Engineer: A tyrosine stands among the aliphatic side chains on the strands of our target, a cupin domain-containing protein from Betaproteobacteria.

The target sequence is: MEAYRIKDSQIVAQAEGLRVIDQTLAPGECVPWHLHPDTDDYIICLRGVVEIRELNPAKVTTLKAAQRYRVLKRQPHTTINTSAEDCEILIVQGPGPIDSRTVPGVAR

The starting minibinder, 72 residues long, is: MEDVSEEEITLEELEKKMQELIRPLIELLESAEKDDEEDPEEFLRRVREIKKVIRELAEAAAKEFERERRKR

Structure prediction before any mutation:
Amino acid sequence: MEAYRIKDSQIVAQAEGLRVIDQTLAPGECVPWHLHPDTDDYIICLRGVVEIRELNPAKVTTLKAAQRYRVLKRQPHTTINTSAEDCEILIVQGPGPIDSRTVPGVAR
Amino acid sequence: MEDVSEEEITLEELEKKMQELIRPLIELLESAEKDDEEDPEEFLRRVREIKKVIRELAEAAAKEFERERRKR
Repeated sequence: MEAYRIKDSQIVAQAEGLRVIDQTLAPGECVPWHLHPDTDDYIICLRGVVEIRELNPAKVTTLKAAQRYRVLKRQPHTTINTSAEDCEILIVQGPGPIDSRTVPGVAR
Repeated sequence: MEDVSEEEITLEELEKKMQELIRPLIELLESAEKDDEEDPEEFLRRVREIKKVIRELAEAAAKEFERERRKR
């Protein structure tokens, strides 16, 4: 997956078939469209508000603090902070091989 | 000899302990998704506690990895 820039991204832990990431997105920042071929993403909003957009089918999910959402394997998605404040999310990936594939041809 | 080392936690054991936390974390995430009456602050406290334990194990694994590398 191509490099992208957000305010902070920390790998909390990584082991075989497991990755836990803590990310902070400033207003307007996003993790570009991608998918994981073999693992689900469990995304938890720890503070602020974050938007998860998916394709095939198209869907928009908004999470405030304590809310979470499961993005299924192979589901193209992006996470976006459309709010005026920082947000912090925790992403739990696994079990399964951890891989991220950029989804080309999606607008921005 | 009865010389017992309290610091003989292997990298493999630390990684196994991290993997054993994945299921209770996922169960916590899934259970709260289904319960509209959940206390958000309590849920966040639980998530932060699990995150802290996972981070501590990962930090211990990183230290053990560096220690093993230097022995070579």

Analyst: Every structure and binding effect we discuss is computed rather than measured.

Engineer: Is binding stronger or weaker with Arg55Lys, in the binder's second helix?

Analyst: Neither; it is predicted to be about equal. Lysine rests against target Val12, which arginine only grazes, and keeps the positive charge. The start remains the incumbent, our best design so far.

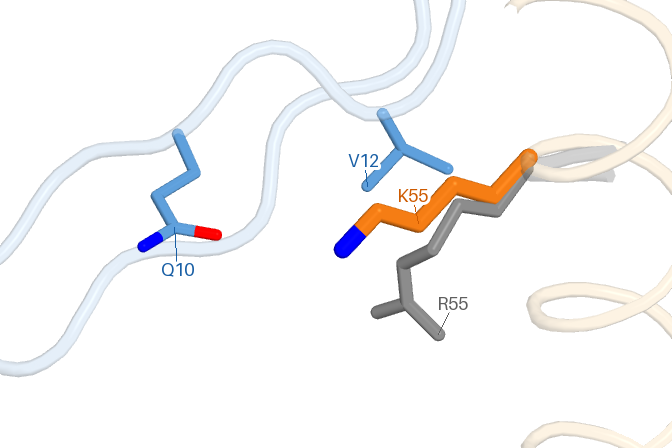
Arg55Lys near target Gln10 and Val12, with the old side chain gray, the new one orange and target residues blue. Only one of the repeated predictions is pictured each time, with dashes for its possible hydrogen bonds; the discussion ignores those that don't recur across predictions.

Engineer: Is Ala58Asn, on the same helix, a favourable replacement?

Analyst: It is neutral in the prediction, and is not kept. Asparagine retains alanine's contact with target Ala13 and adds Val12, to no evident benefit.

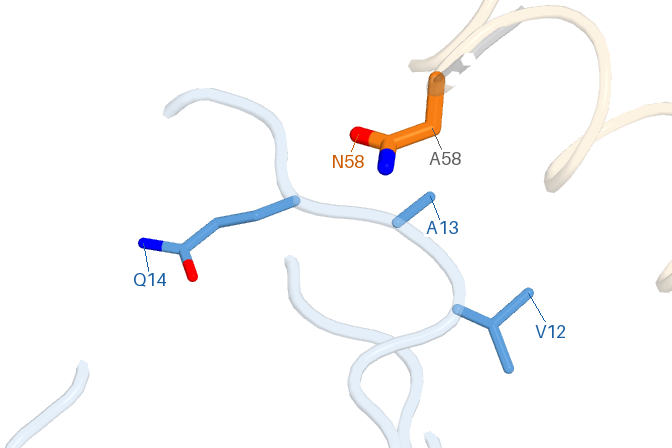
Ala58Asn beside target Val12, Ala13 and Gln14.

Engineer: Suppose someone swaps in Arg23Tyr, in the first helix. Is that an upgrade?

Analyst: Yes, a predicted upgrade, and the new incumbent. Arginine has no lasting contact, whereas tyrosine lies against target Leu18 and Pro95. Covering those nonpolar side chains probably outweighs the lost hydrogen bond from binder Gln19 to the backbone of target Glu16.

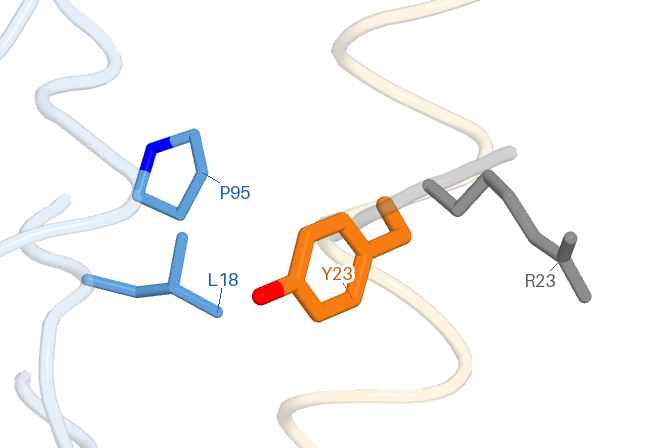
Arg23Tyr with target Leu18 and Pro95.

Engineer: Does it bind better with Leu28Trp/Phe43Leu/Arg48Phe, spanning both helices?

Analyst: No, it is predicted to bind worse. Tryptophan loses leucine's faint touch on target Arg68. Binder Leu43 keeps target Ala66 but misses Ile44 and Arg68, while Phe48 keeps target Leu46 but forfeits the salt bridge to Glu88. The blame cannot be apportioned.

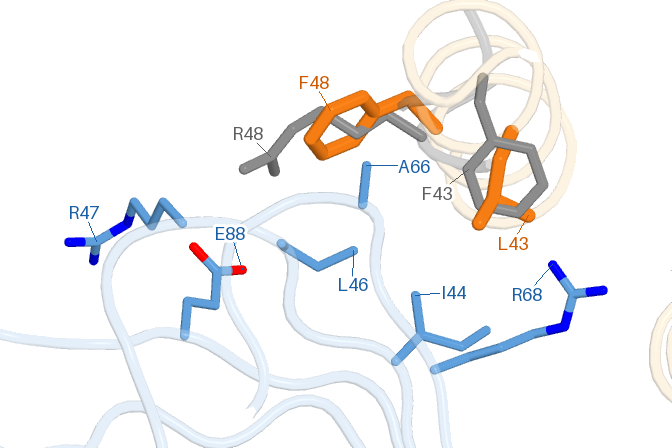
Phe43Leu/Arg48Phe among target Ile44, Leu46, Ala66, Arg68 and Glu88.

Engineer: Stronger or weaker with Leu29Ile, in the first helix?

Analyst: About equal, as modelled, so leucine stays. Both isomers meet target Tyr42 and Ile44, with isoleucine trading Val92 for Arg68.

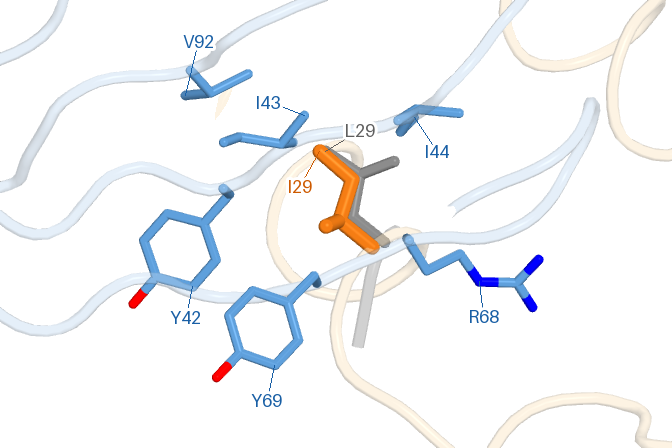
Leu29Ile near target Tyr42, Ile44, Arg68 and Val92.

Engineer: Is Ile22Met, earlier in that helix, favourable?

Analyst: No, the prediction is strongly unfavourable. Methionine keeps isoleucine's contacts with target Leu18 and Val20 and adds Arg19, but binder Glu15 loses its hold on target Ala15 and the Glu16 backbone. Side-chain shape may matter more here than greasiness alone.

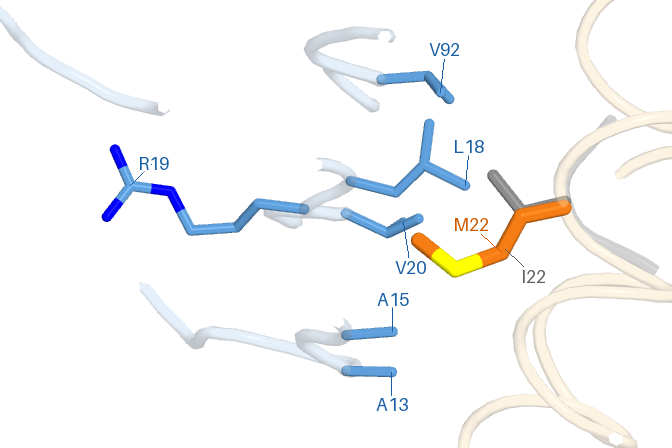
Ile22Met beside target Ala15, Leu18, Arg19 and Val20.

Engineer: Would Tyr23Phe be an upgrade?

Analyst: No, a computed downgrade. Without the hydroxyl, the ring still meets target Leu18 but no longer Pro95, suggesting that tyrosine's extra reach counts.

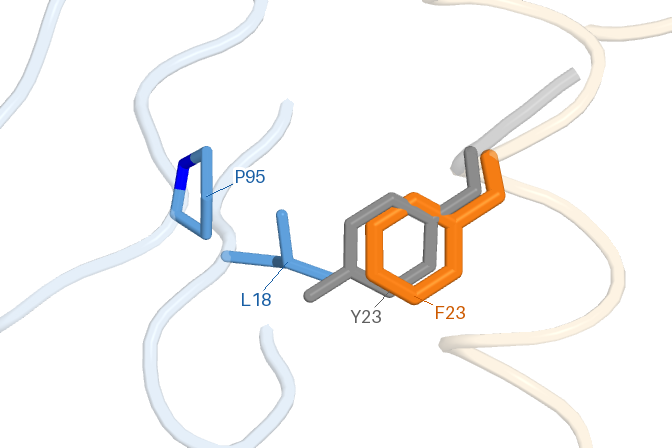
Tyr23Phe with target Leu18 and Pro95.

Engineer: Is binding better with Val47Glu, in the second helix?

Analyst: No, it is predicted to be far worse. Valine sits against target Ile44, and burying a charge there is probably costly. This design cannot be placed reliably on the target, so its contacts are unknown.

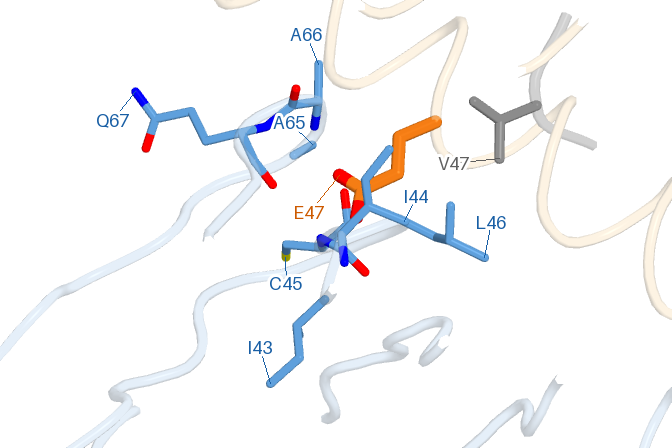
Val47Glu laid onto the earlier design's pose, near target Ile44, Leu46 and Ala66.

Engineer: Which word fits Gln19Pro, in the first helix: stronger or weaker?

Analyst: Neither; expected binding is about equal, and the incumbent stands. Proline touches target Ala15 where glutamine touches Leu18. Binder Met18 gains target Ala13, perhaps offsetting binder Glu15's loss of target Ala15 and Glu16.

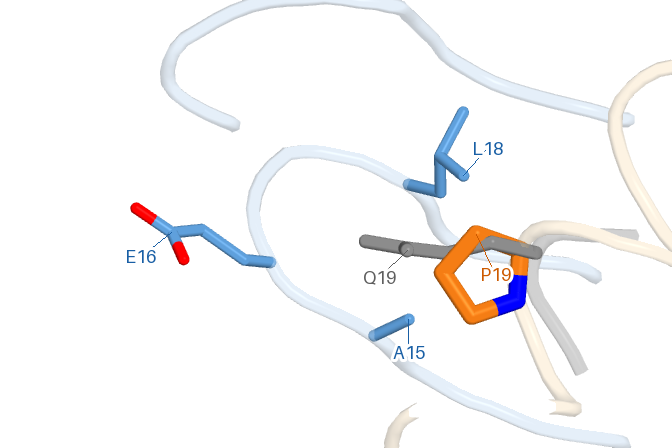
Gln19Pro near target Ala15, Glu16 and Leu18.

Engineer: Is Glu38Met/Lys51Ala/Ala58Ser a favourable combination?

Analyst: No, it is computed to be highly unfavourable. In the binder's loop, Met38 gives up the salt bridge to target Arg68. In the second helix, Ala51 loses lysine's bridges to target Asp22 and Glu88 and most of its contact with Val12 and Leu90. Binder Ser58 adds a hydrogen bond to the target's Val12 backbone. Lost charge pairing is a plausible cause, though no replacement is isolated.

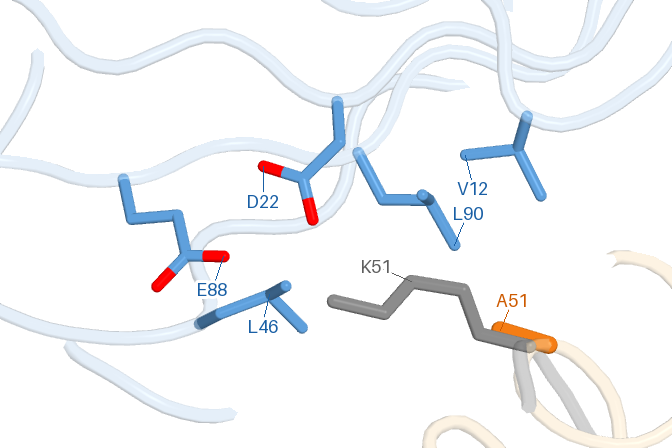
Lys51Ala among target Val12, Asp22, Glu88 and Leu90.

Engineer: Suppose Ile22Leu goes in. An upgrade?

Analyst: No, a large predicted downgrade. Leucine holds target Leu18 but not Val20, and binder Val47 and Arg55 part from target Ile44 and Val12, respectively. With size unchanged, the position of the branch seems to matter.

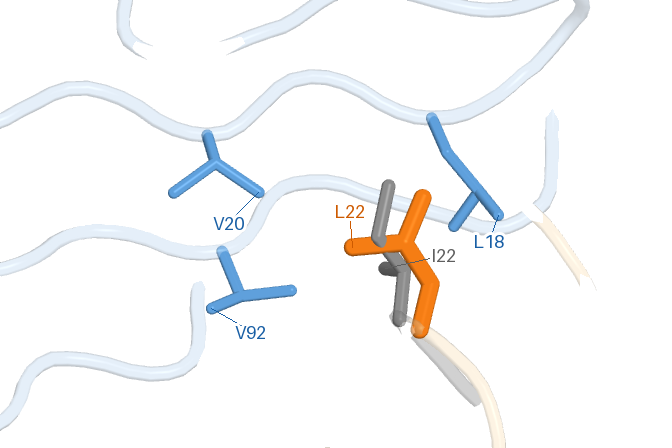
Ile22Leu with target Leu18, Val20 and Val92.

Engineer: Does Ile26Met/Arg48Thr/Ile54Phe, across both helices, bind better?

Analyst: No, far worse by prediction, with no dependable bound arrangement. In the incumbent, Ile26 meets target Tyr42 and Val92, Arg48 pairs with target Glu88, and Ile54 skims target Val12 and Ala13. Crowding or the missing charge could contribute, but there are no new contacts to judge from.

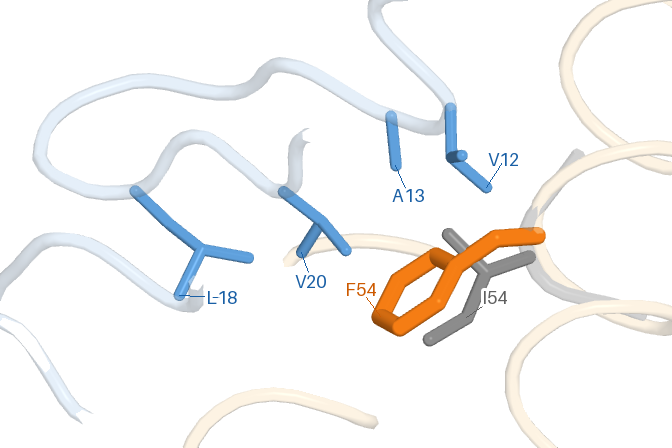
Ile54Phe near target Val12, Ala13, Leu18 and Val20.

Engineer: Stronger or weaker with Ile22Val?

Analyst: Much weaker, as modelled. Valine branches like isoleucine but is a carbon shorter, keeping target Leu18 and missing Val20. Alongside methionine and leucine, it suggests that this spot needs both isoleucine's length and its branching.

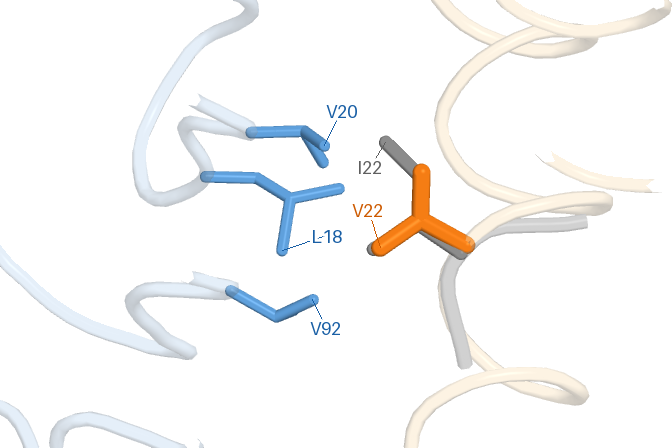
Ile22Val with target Leu18, Val20 and Val92.

Engineer: Is Gln19Thr/Ser31Gly/Arg55Lys favourable?

Analyst: Yes, it is predicted to be favourable and becomes the incumbent. Threonine only brushes target Ala15 and Leu18, glycine in the loop drops serine's slight touch on target Arg68, and lysine meets target Val12 as arginine does. Binder Glu38 also loses its bridge to target Arg68. These contacts don't explain the gain, and Arg55Lys alone is neutral in the starting design.

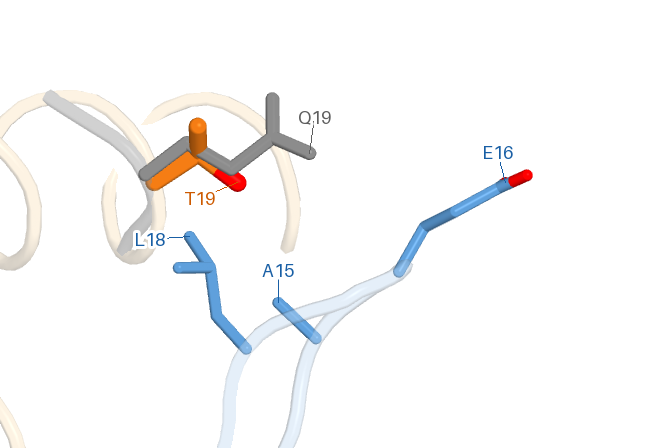
Gln19Thr near target Ala15, Glu16 and Leu18.

Engineer: Would Tyr23Leu/Leu25Tyr/Asp35Leu be an upgrade on that?

Analyst: No, a steep computed downgrade, and its placement is uncertain. The incumbent's first helix sets Tyr23 against target Leu18 and Pro95, and Leu25 against target Val92, while its loop residue Asp35 grazes target Ala66, Gln67 and Arg68. A ring at position 25 might be too bulky, but the effects are entangled.

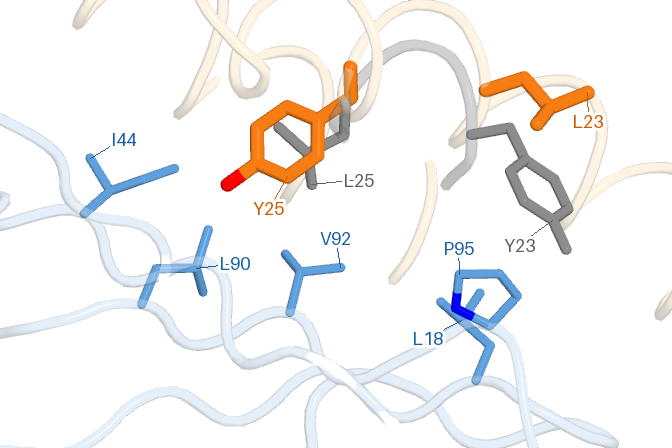
Tyr23Leu/Leu25Tyr among target Leu18, Ile44, Val92 and Pro95.

Engineer: Does it bind better with Tyr23Leu alone?

Analyst: No, predicted binding is worse. Like phenylalanine, leucine reaches target Leu18 but not Pro95, and a hydrogen bond gained between binder Glu30 and target Tyr42 apparently cannot compensate. The drop is smaller than the triple replacement's, implying that Leu25Tyr, Asp35Leu or both add harm.

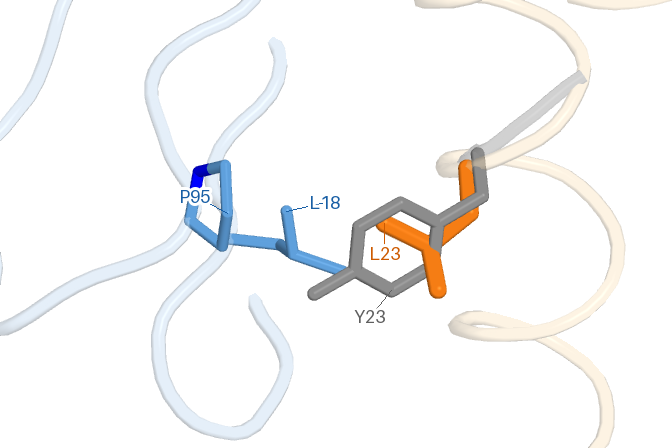
Tyr23Leu with target Leu18 and Pro95.

Engineer: Which design is best overall?

Analyst: The one carrying Gln19Thr/Arg23Tyr/Ser31Gly/Arg55Lys, which has a confidently modelled interface and is predicted to bind far better than the start.

Its sequence is: MEDVSEEEITLEELEKKMTELIYPLIELLEGAEKDDEEDPEEFLRRVREIKKVIKELAEAAAKEFERERRKR

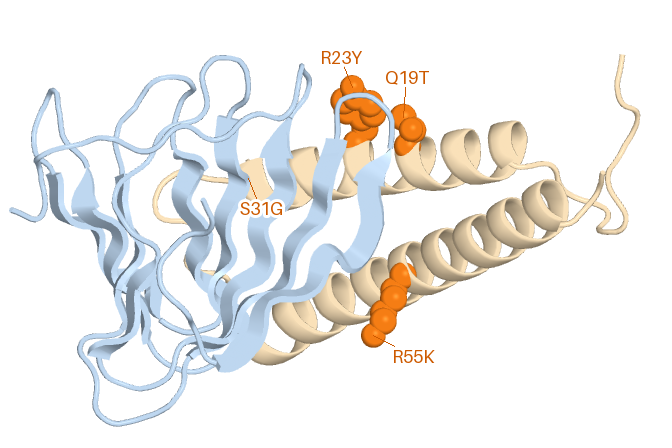
The final complex, with the target pale blue, the binder pale orange and side chains that differ from the start as orange spheres.

Engineer: What does this target want from a binder?

Analyst: The predictions favour closely fitted nonpolar side chains flanked by charge pairs. On the first helix, that means Ile22 against target Leu18 and Val20, and Tyr23 spanning target Leu18 and Pro95. Binder Leu25, Ile26 and Leu29 together cover target Tyr42, Ile44 and Val92, and binder Glu30 pairs with target Arg70.

On the second helix, they favour nonpolar Val47 against target Ile44. Binder Phe43 shares that contact, while positive Arg48 and Lys51 face the acidic patch of target Asp22 and Glu88, though support for these three comes only from combined replacements. Binder positions 19, 29, 55 and 58 tolerate some change. Avoid reshaping Ile22 even conservatively, shortening Tyr23, putting an acid at position 47, or stripping several salt bridges at once.